Binder design notes: an antibody Fv against UPF0102 protein IPK71_26990

The target is UPF0102 protein IPK71_26990, from Myxococcales bacterium, and its sequence, possibly one domain of the protein, is: MRRRPALGRVAEEAACDYLVARGFSILARNLRLGPLELDIVARDGTGTLAIVEVRSRKKGALVGALASVGPTKRARLLSAARRLLVEAPFSLEGITRVRIDVVVVHVDGASTAVEHFRGAITDDPEP

The starting binder is an antibody Fv, with its heavy chain (HC) and light chain (LC) given in that order: VH: EVQLVESGGGLVQPGGSLRLSCAASEITLRNSAMRWVRQAPGKGLEWVSDIYISTVKFYADSVKGRFSISRDNSKNTMYLQMSDLRAEDTAVYYCARILYRDHKLKEVWGQGTTVTVSS VL: DIQMTQSPASLSASVGDRVTISCQASQDIGLFLNWYQHKPGRAPKLLIFDASNLQTGVPSRFSGSGSGTHFTLTISSLQPEDIATYYCLQESGRSWTFGGGTKVEIK

Structure prediction before any mutation:
């Protein structure tokens, strides 16, 4: 007997569908790296490895959710990016940069809308 | 068995340059995570630089813009190119390889090479 | 940069004593903290990773604990071969920072 998807599971599925439609290849979901779990890891055709933090919001929730990612969460995501480059369970061939994105999924009943914030959490290596 | 060997240290005048090498035996450095750590006389350990994949590199603020980390996979060797050297760069420099594998962290370290910046 | 404050700077203890070394981070680093042992003329040696995981080949008298901003390394029964300087290393954010070190000596 299967349980109905939680709000977070619905949002993650919508995020993956959105990314695939935009030409990303999904490399991993819910990937554990030591003390961290990454929602989605994907790559595009330009050599970017994207770590995608998925957030869900109900209709009526407002602006500022992206700004609420504080220094602690930012530091943990950056450390997870370094850990991913050491422990990746997939090939990193052709990857030239790592980026941390936020995808916000707005859930209104059965419908979803997706916003994609490319590089929303950045502390990139020197260009 | 597995060893990293640093070389290229020496005496250099302020403003000068040196290239440190970290050569590996019995392991491949291709696409490995590699690190430089230094210790100045009478001081503690200081992280200097990491390289993960050939284009993903990190530097401590104290060396950014002056030091460049690189790897030559055909020679199984990592490098630290040091430019505009200063007295505070005087230290023993250690290289390391970082490997996470199944609930284990394996670090392989070199014995160190000494850089002295003095007029 | 994340500052790591390590205490004490030095200590002396007798063989068999319980020794505790602490490390404070200037911000929450989760569990991203390692402990190293460093003896003069030798490479640094990893003892503990991710705050509490004992590295292969390290004696069980060593243990680590803590999360967030406060961490400890404990040697349950100090041995003569444990004379060394001990360092914490934070592995959070884009740059990594060692603590100032704790020199451990035998009385």
């Amino acid at each position: 007997m299967r349980r109905r998807p939680a709000l977070g599971r619905v949002a993650e599925e919508a995020a993956c569908d959105y990314l695939v439609a935009r030409g990303f290849s999904i490399l991993a979901r819910n990937l554990r790296l030591g003390p961290l779990e990454l929602d989605i890891v994907a790559r595009d055709g330009t050599g970017t490895l994207a770590i995608v933090e998925v957030r869900s919001r109900k209709k009526g929730a407002l602006v500022g959710a992206l700004a609420s990612v504080g220094p602690t969460k930012r530091a943990r995501l950056l450390s997870a990016a370094r850990r991913l480059l050491v422990e990746a369970p997939f090939s990193l061939e052709g990857i030239t940069r790592v980026r941390i994105d936020v995808v916000v999924v707005h859930v209104d009943g059965a419908s979803t809308a997706v916003e994609h914030f490319r590089g929303a959490i950045t502390d990139d290596p020197e260009p | 068995e597995v060893q990293l060997v640093e070389s290229g240290g020496g005496l250099v005048q302020p403003g000068g340059s040196l290239r440190l090498s970290c050569a590996a035996s019995e392991i491949t450095l291709r696409n490995s995570a590699m690190r430089w750590v230094r210790q100045a006389p009478g001081k503690g350990l200081e992280w200097v630089s990491d390289i993960y994949i050939s284009t993903v590199k990190f530097y401590a603020d104290s060396v950014k813009g002056r030091f460049s980390i690189s790897r030559d996979n055909s020679k199984n060797t990592m490098y630290l190119q040091m430019s505009d050297l200063r007295a505070e760069d005087t230290a023993v420099y250690y290289c390391a390889r970082i490997l996470y594998r199944d609930h284990k962290l394996k670090e392989v370290w070199g014995q160190g090479t000494t850089v002295t910046v003095s007029s | 940069d994340i500052q790591m404050t390590q205490s004490p700077a030095s200590l002396s203890a007798s063989v068999g004593d319980r020794v505790t070394i602490s490390c404070q981070a200037s911000q929450d680093i989760g569990l991203f903290l390692n402990w190293y042992q460093h003896k003069p003329g030798r490479a640094p040696k990893l003892l503990i990773f991710d705050a509490s995981n004992l590295q292969t080949g390290v004696p069980s008298r060593f243990s680590g604990s803590g999360s967030g901003t406060h961490f400890t390394l404990t040697i349950s029964s100090l041995q003569p071969e444990d004379i060394a300087t001990y360092y914490c290393l934070q592995e959070s954010g884009r740059s990594w920072t060692f603590g100032g070190g704790t020199k451990v000596e035998i009385k």

Structures and effects on binding alike are computed here; none has been measured at the bench. Residues are numbered sequentially along each chain as shown, not by an antibody numbering scheme.

The site centres on a target helix that includes Ala75, Arg76, Leu78, Ser79, Arg82, Arg83, Leu85, Val86 and Glu87. Beside it lie strand residues such as Leu36 and loop residues such as Pro35, Ile95, Thr96, Asp123 and Pro125. The surface is mixed: greasy patches sit among several arginines, with a few acidic residues at the edges. In the starting model the HC covers Arg82, Leu85 and Val86, mostly through CDR-H2, where Tyr52, Ile53, Val56 and Phe58 make contact. The LC covers the Pro35 side and the other end of the helix, where LC Asp28 pairs with target Arg76 and LC Asp50 with target Arg83. Each variant below changes the best design so far, which at the outset is the starting design.

The first variant carries LC Arg94Leu, in CDR-L3. Arg94 lies against target Asp123 and forms a salt bridge with it, while its backbone hydrogen-bonds to target Arg82. The mutation is predicted to be tolerated, with binding about unchanged, so the starting design is kept. Leu94 gives up the salt bridge and the backbone hydrogen bond, but touches Leu78 as well as Asp123. The new nonpolar contact with Leu78 may roughly offset the lost charge pairing.

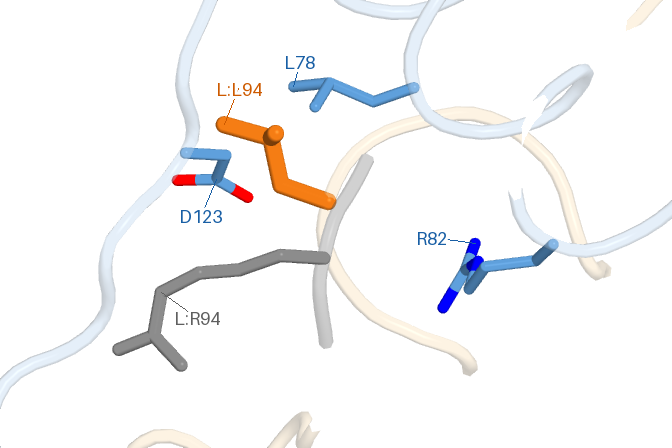
Close-up of LC Arg94Leu, with the old side chain in gray, the new one in orange and target residues Leu78, Arg82 and Asp123 in blue. Dashes in these pictures mark polar contacts in a single prediction; the text follows the consensus of the predictions, so the two can differ.

Next comes HC Ile98Leu, in CDR-H3. Ile98 has only marginal contact with target Val86. Predicted binding stays about level, and the mutation is not carried forward. Leu98 has the same marginal contact. The two side chains are equally greasy and equal in size, so a small effect is unsurprising.

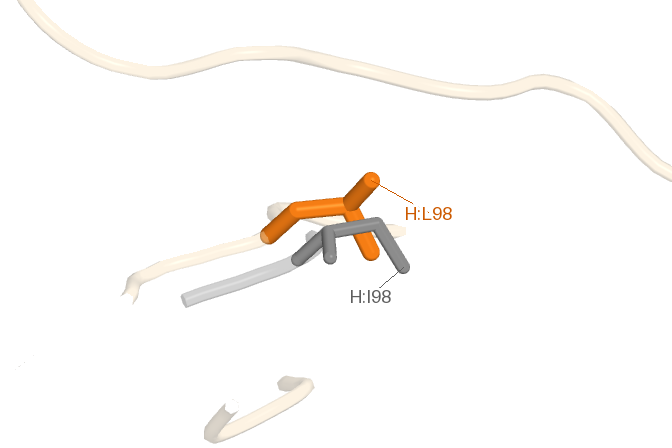
Close-up of HC Ile98Leu, with no target residue close enough to be drawn.

The next variant returns to CDR-L3 with LC Arg94Lys, again replacing the arginine that bridges to target Asp123. This mutation, too, is predicted to be tolerated without a clear gain or loss, and the starting design remains the best so far. Lys94 keeps the backbone hydrogen bond to Arg82 and the contact with Asp123, but the salt bridge is absent from the model. Since neither Lys nor Leu changes the prediction much, that salt bridge probably contributes little here.

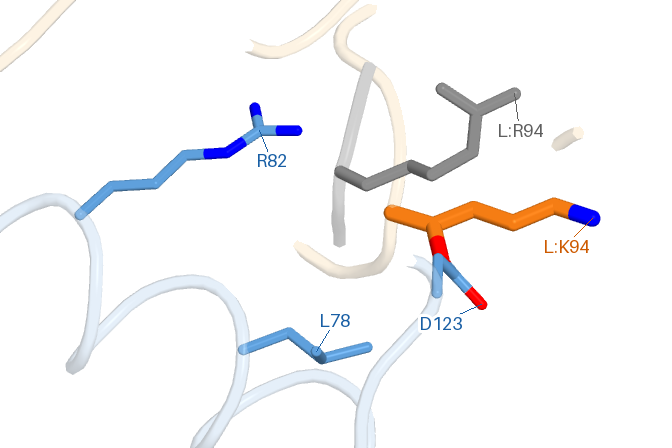
Close-up of LC Arg94Lys, with target residues Leu78, Arg82 and Asp123.

HC Ile53Phe changes CDR-H2, where Ile53 rests against target Ile95. It is predicted to weaken binding, and it is dropped. The model cannot place the Phe53 side chain with confidence, so no contact can be credited to it. One possible reading is that the ring is too bulky for a spot that accepts isoleucine.

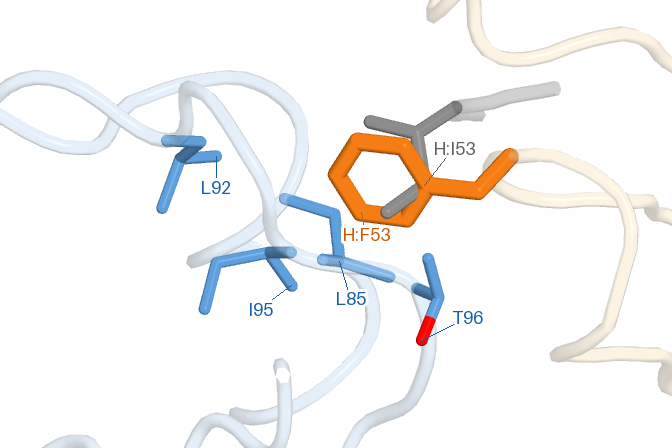
Close-up of HC Ile53Phe, with target residues Leu85, Leu92, Ile95 and Thr96.

HC Tyr100Trp enlarges an aromatic residue in CDR-H3. Tyr100 sits against target Val86 and Glu87. The variant is predicted to bind about as tightly as the best design so far, which therefore stands. Trp100 keeps both contacts and adds one with Arg83, as its larger ring system might allow. Why the extra contact brings no predicted gain is not clear from the model.

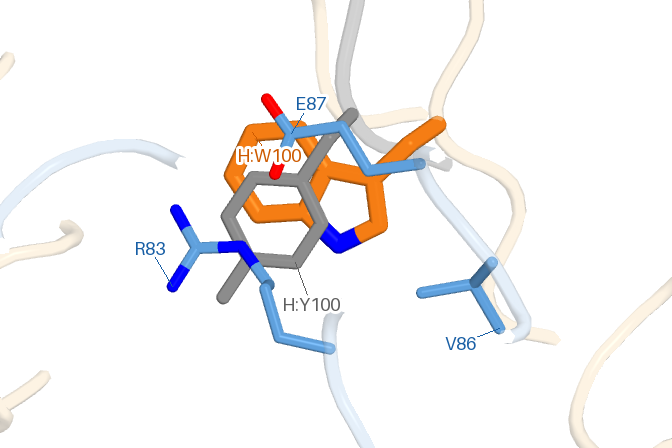
Close-up of HC Tyr100Trp, with target residues Arg83, Val86 and Glu87.

At the same position, HC Tyr100Gln replaces the ring that touches Val86 and Glu87 with a smaller polar chain. Again the predicted effect is close to nil, and the design is left as it was. Gln100 has only a slight contact with Val86 and none with Glu87. Elsewhere, the backbone-to-backbone hydrogen bond between LC Gly93 and target Ala75 disappears. With Trp and Gln both close to Tyr in the prediction, this side chain seems to carry little of the binding.

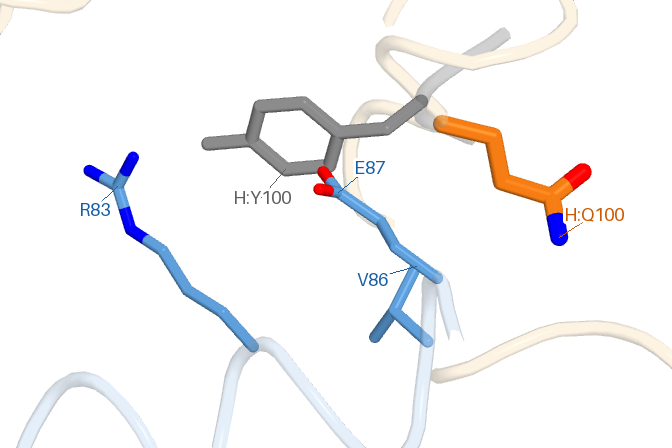
Close-up of HC Tyr100Gln, with target residues Arg83, Val86 and Glu87.

LC Gly30Asp puts an acid into CDR-L1, where Gly30 just reaches target Arg76. The mutation is predicted to be neutral, and it is not kept. Asp30 does form a salt bridge with Arg76, but LC Asp28 loses its own salt bridge with that same arginine. One charge pair appears to replace another, which would explain the lack of net benefit.

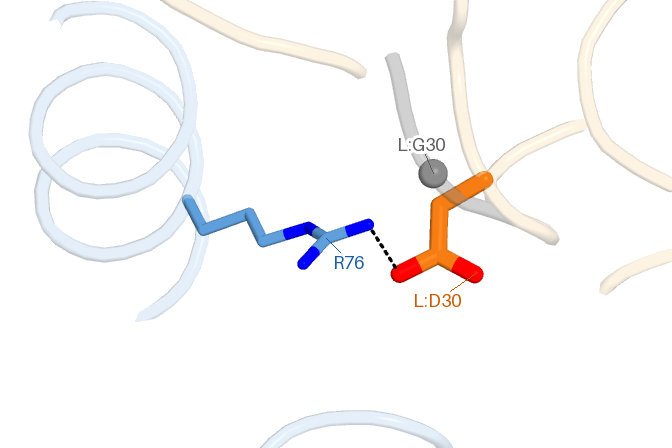
Close-up of LC Gly30Asp, with target residue Arg76.

HC Thr28Asn lies in CDR-H1, at a position with no stable contact to the target. Predicted binding is much the same, and the starting design is retained. Asn28 has no stable contact either, though LC Asp50 gains one with target Pro35. A swap between two polar residues this far from the target would be expected to matter little.

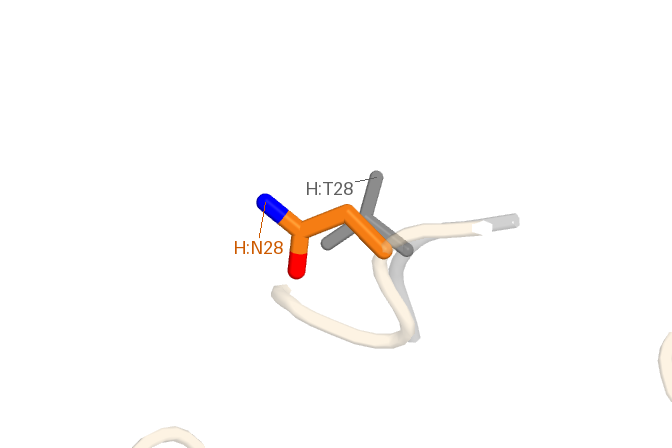
Close-up of HC Thr28Asn, with the old binder laid onto the new pose and no target residue close enough to be drawn.

HC Val56Phe is in CDR-H2, where Val56 rests on target Leu85. This mutation is predicted to strengthen binding by a large margin, and it becomes part of the best design so far. Phe56 covers Ala81, Leu85 and Val98, three nonpolar residues where valine touched one. Around it, HC Ile98 makes firmer contact with Val86 and HC Ile53 shifts from Ile95 to Arg97, while the hydrogen bond between LC Gly93 and Ala75 is lost. The likely reason for the gain is that a large aromatic side chain buries more of this greasy patch.

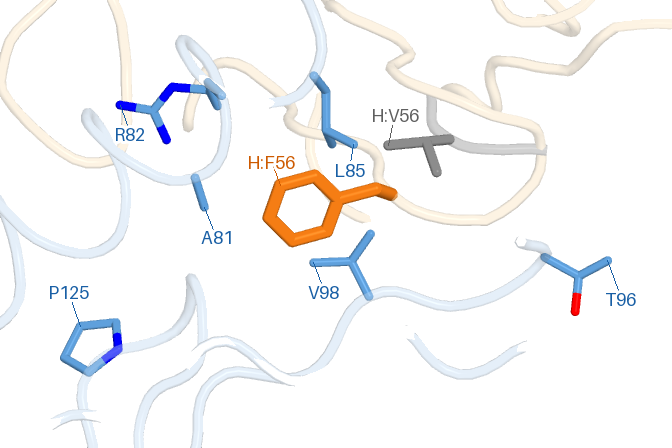
Close-up of HC Val56Phe, with target residues Ala81, Arg82, Leu85, Thr96, Val98 and Pro125.

HC Phe56Ile tests the same position in the updated design, replacing the ring that covers Ala81, Leu85 and Val98 with a branched aliphatic chain. It is predicted to bind more weakly than the design with Phe56, which is kept. Ile56 holds on to Leu85 and touches Arg97, but loses Ala81 and Val98. Isoleucine is greasy too, so the smaller size and the missing ring are the probable causes.

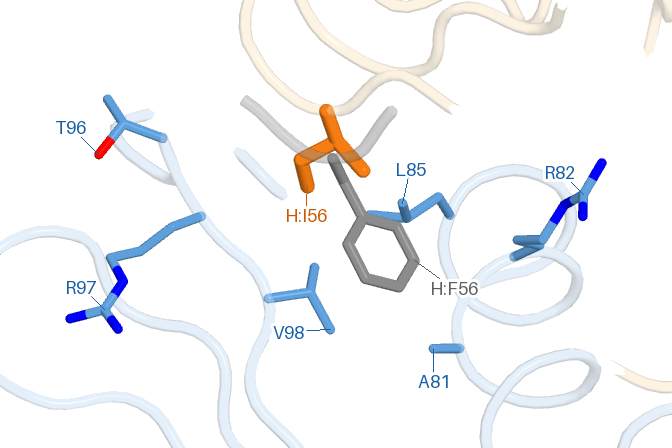
Close-up of HC Phe56Ile, with target residues Ala81, Arg82, Leu85, Thr96, Arg97 and Val98.

LC Arg94Leu is then made again, this time alongside HC Phe56. In this design Arg94 touches target Asp123 and Pro125, and the model shows no salt bridge. Here the mutation is predicted to be advantageous, a plain gain, and it joins the best design so far. Leu94 contacts Leu78 and Asp123, and its backbone hydrogen-bonds to Arg82. The same change was neutral in the starting design; perhaps it pays here because there is no salt bridge left to lose.

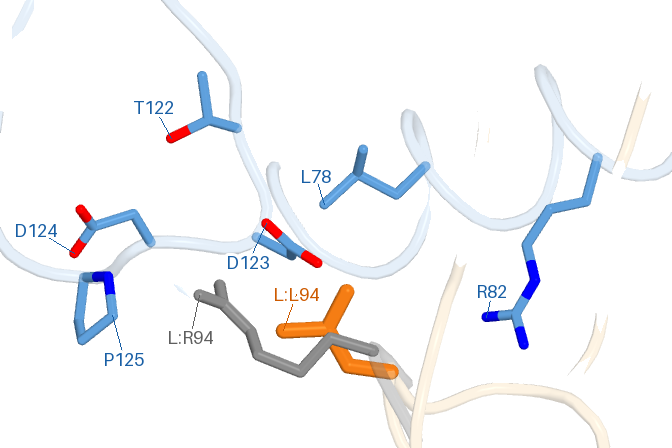
Close-up of LC Arg94Leu, with target residues Leu78, Arg82, Thr122, Asp123, Asp124 and Pro125.

HC Ala33Gly removes a methyl group in CDR-H1, where Ala33 only grazes target Val86. The variant is predicted to weaken binding, and Ala33 stays. Gly33 has the same slight contact, so the differences lie around it: HC Phe58 loses Leu78, HC Ile98 loses Val86, and the backbone of LC Ser92 loses its hydrogen bond to Ser79, while LC Phe32 gains contact with Ser79. Glycine is more flexible than alanine, which may loosen the loop.

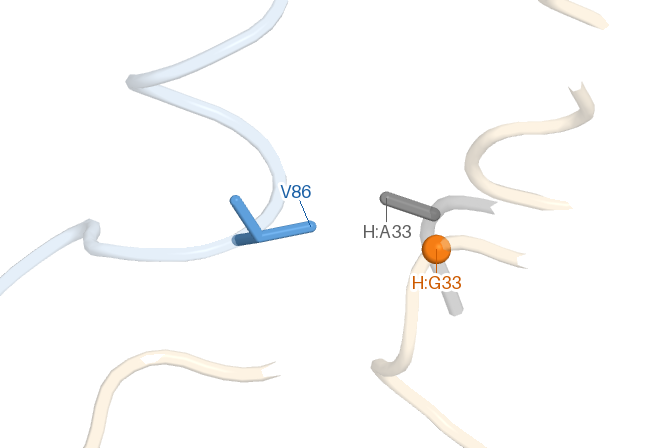
Close-up of HC Ala33Gly, with target residue Val86.

HC Tyr52Arg changes a central CDR-H2 residue. Tyr52 lies over target Arg82, Leu85 and Val86, and also hydrogen-bonds to Arg82. The mutation is predicted to be severely damaging, and it is rejected. The model finds no reliable position for the Arg52 side chain. Losing the aromatic ring that covered all three residues is a plausible cause.

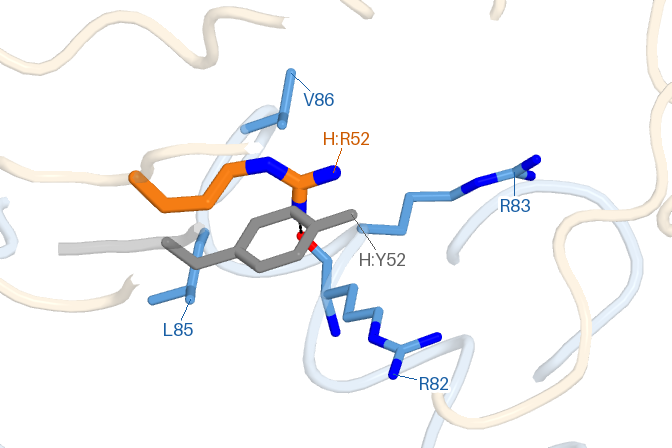
Close-up of HC Tyr52Arg, with target residues Arg82, Arg83, Leu85 and Val86.

LC Phe32Leu trims a ring in CDR-L1. Phe32 touches target Pro35, Leu36 and Arg76. The smaller residue is predicted to bind more tightly, a plain improvement, and it is carried forward. Leu32 itself touches only Leu36, so the gain does not come from more contact at this position. Nearby, LC Asp28 forms a salt bridge with Arg76, HC Thr55 packs against Thr96 and HC Leu105 against Arg83; HC Phe58 loses Leu78, and LC Ser92 loses its backbone hydrogen bond to Ser79. Possibly the smaller side chain leaves room for Asp28 to pair with Arg76.

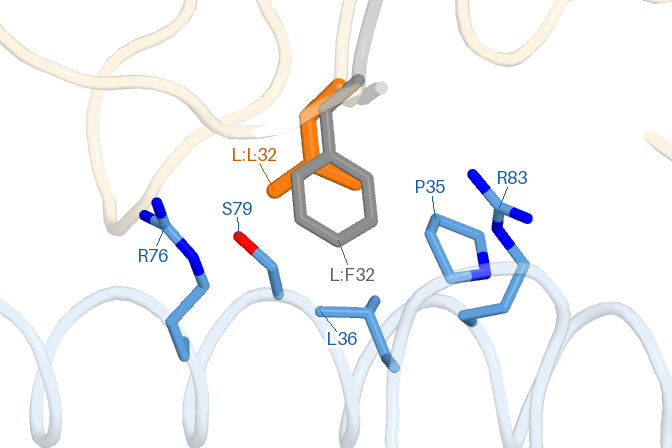
Close-up of LC Phe32Leu, with target residues Pro35, Leu36, Arg76, Ser79 and Arg83.

HC Tyr52Gln revisits the tyrosine that covers Arg82, Leu85 and Val86 and hydrogen-bonds to Arg82. It is predicted to weaken binding greatly, so Tyr52 remains. Gln52 still touches Arg82 and Leu85, but loses Val86 and the hydrogen bond. Farther off, the salt bridge between HC Arg30 and target Glu93 is gone, as are the contacts of HC Thr55 with Thr96 and HC Leu105 with Arg83. Glutamine is uncharged, so charge alone cannot explain why both replacements fail in the prediction; the loss of the aromatic ring is common to both.

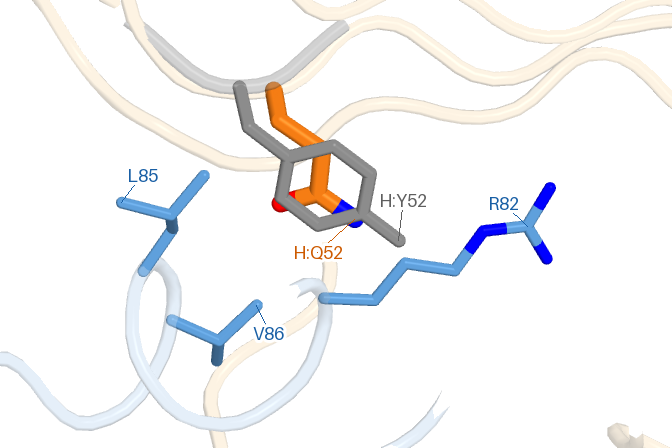
Close-up of HC Tyr52Gln, with target residues Arg82, Leu85 and Val86.

The overall best design is therefore the start with HC Val56Phe + LC Arg94Leu + LC Phe32Leu. It is predicted to bind far more tightly than the start, and its modelled interface is confident. Its sequence is: VH: EVQLVESGGGLVQPGGSLRLSCAASEITLRNSAMRWVRQAPGKGLEWVSDIYISTFKFYADSVKGRFSISRDNSKNTMYLQMSDLRAEDTAVYYCARILYRDHKLKEVWGQGTTVTVSS VL: DIQMTQSPASLSASVGDRVTISCQASQDIGLLLNWYQHKPGRAPKLLIFDASNLQTGVPSRFSGSGSGTHFTLTISSLQPEDIATYYCLQESGLSWTFGGGTKVEIK

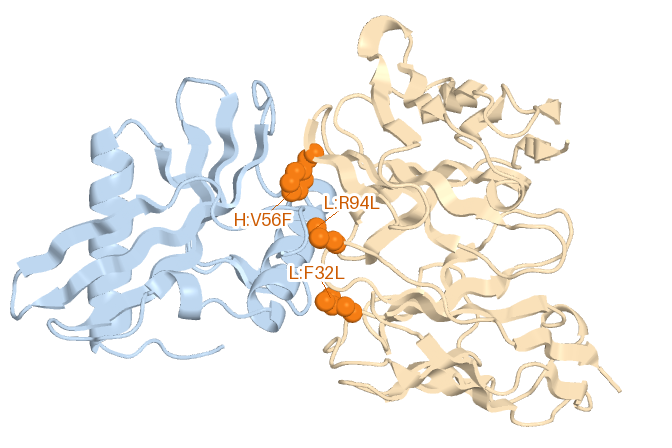
The whole final complex, with the target in pale blue, the binder in pale orange and the side chains that differ from the start as orange spheres.

What does this target want from a binder? The predictions favor a firm aromatic anchor from CDR-H2 on the helix. HC position 52 should stay tyrosine, since Arg and Gln are both predicted to be very costly. HC position 56 wants a large aromatic: Phe is predicted to beat both Val and Ile over Ala81, Leu85 and Val98. Bulk does not help everywhere, however. HC position 53 favors Ile over Phe, and LC position 32, near Leu36, favors Leu over Phe. HC position 33 favors Ala over Gly, though its direct contact is slight.

At LC position 94, a greasy leucine near Leu78 is favored once HC Phe56 is present; in the starting design Arg, Lys and Leu look about equal. HC position 100 appears tolerant, with Tyr, Trp and Gln all similar. The target's arginines also invite acids: in the final model HC Asp50 pairs with Arg82, LC Asp28 with Arg76, and LC Asp50 and Glu91 with Arg83. None of these acids was itself varied, so keeping them is a sensible inference, not a tested lesson. Adding another acid beside Arg76 brings no predicted gain. The things to avoid, then, are losing the ring at HC 52, shrinking HC 56, and assuming that a larger side chain or an extra contact will always help.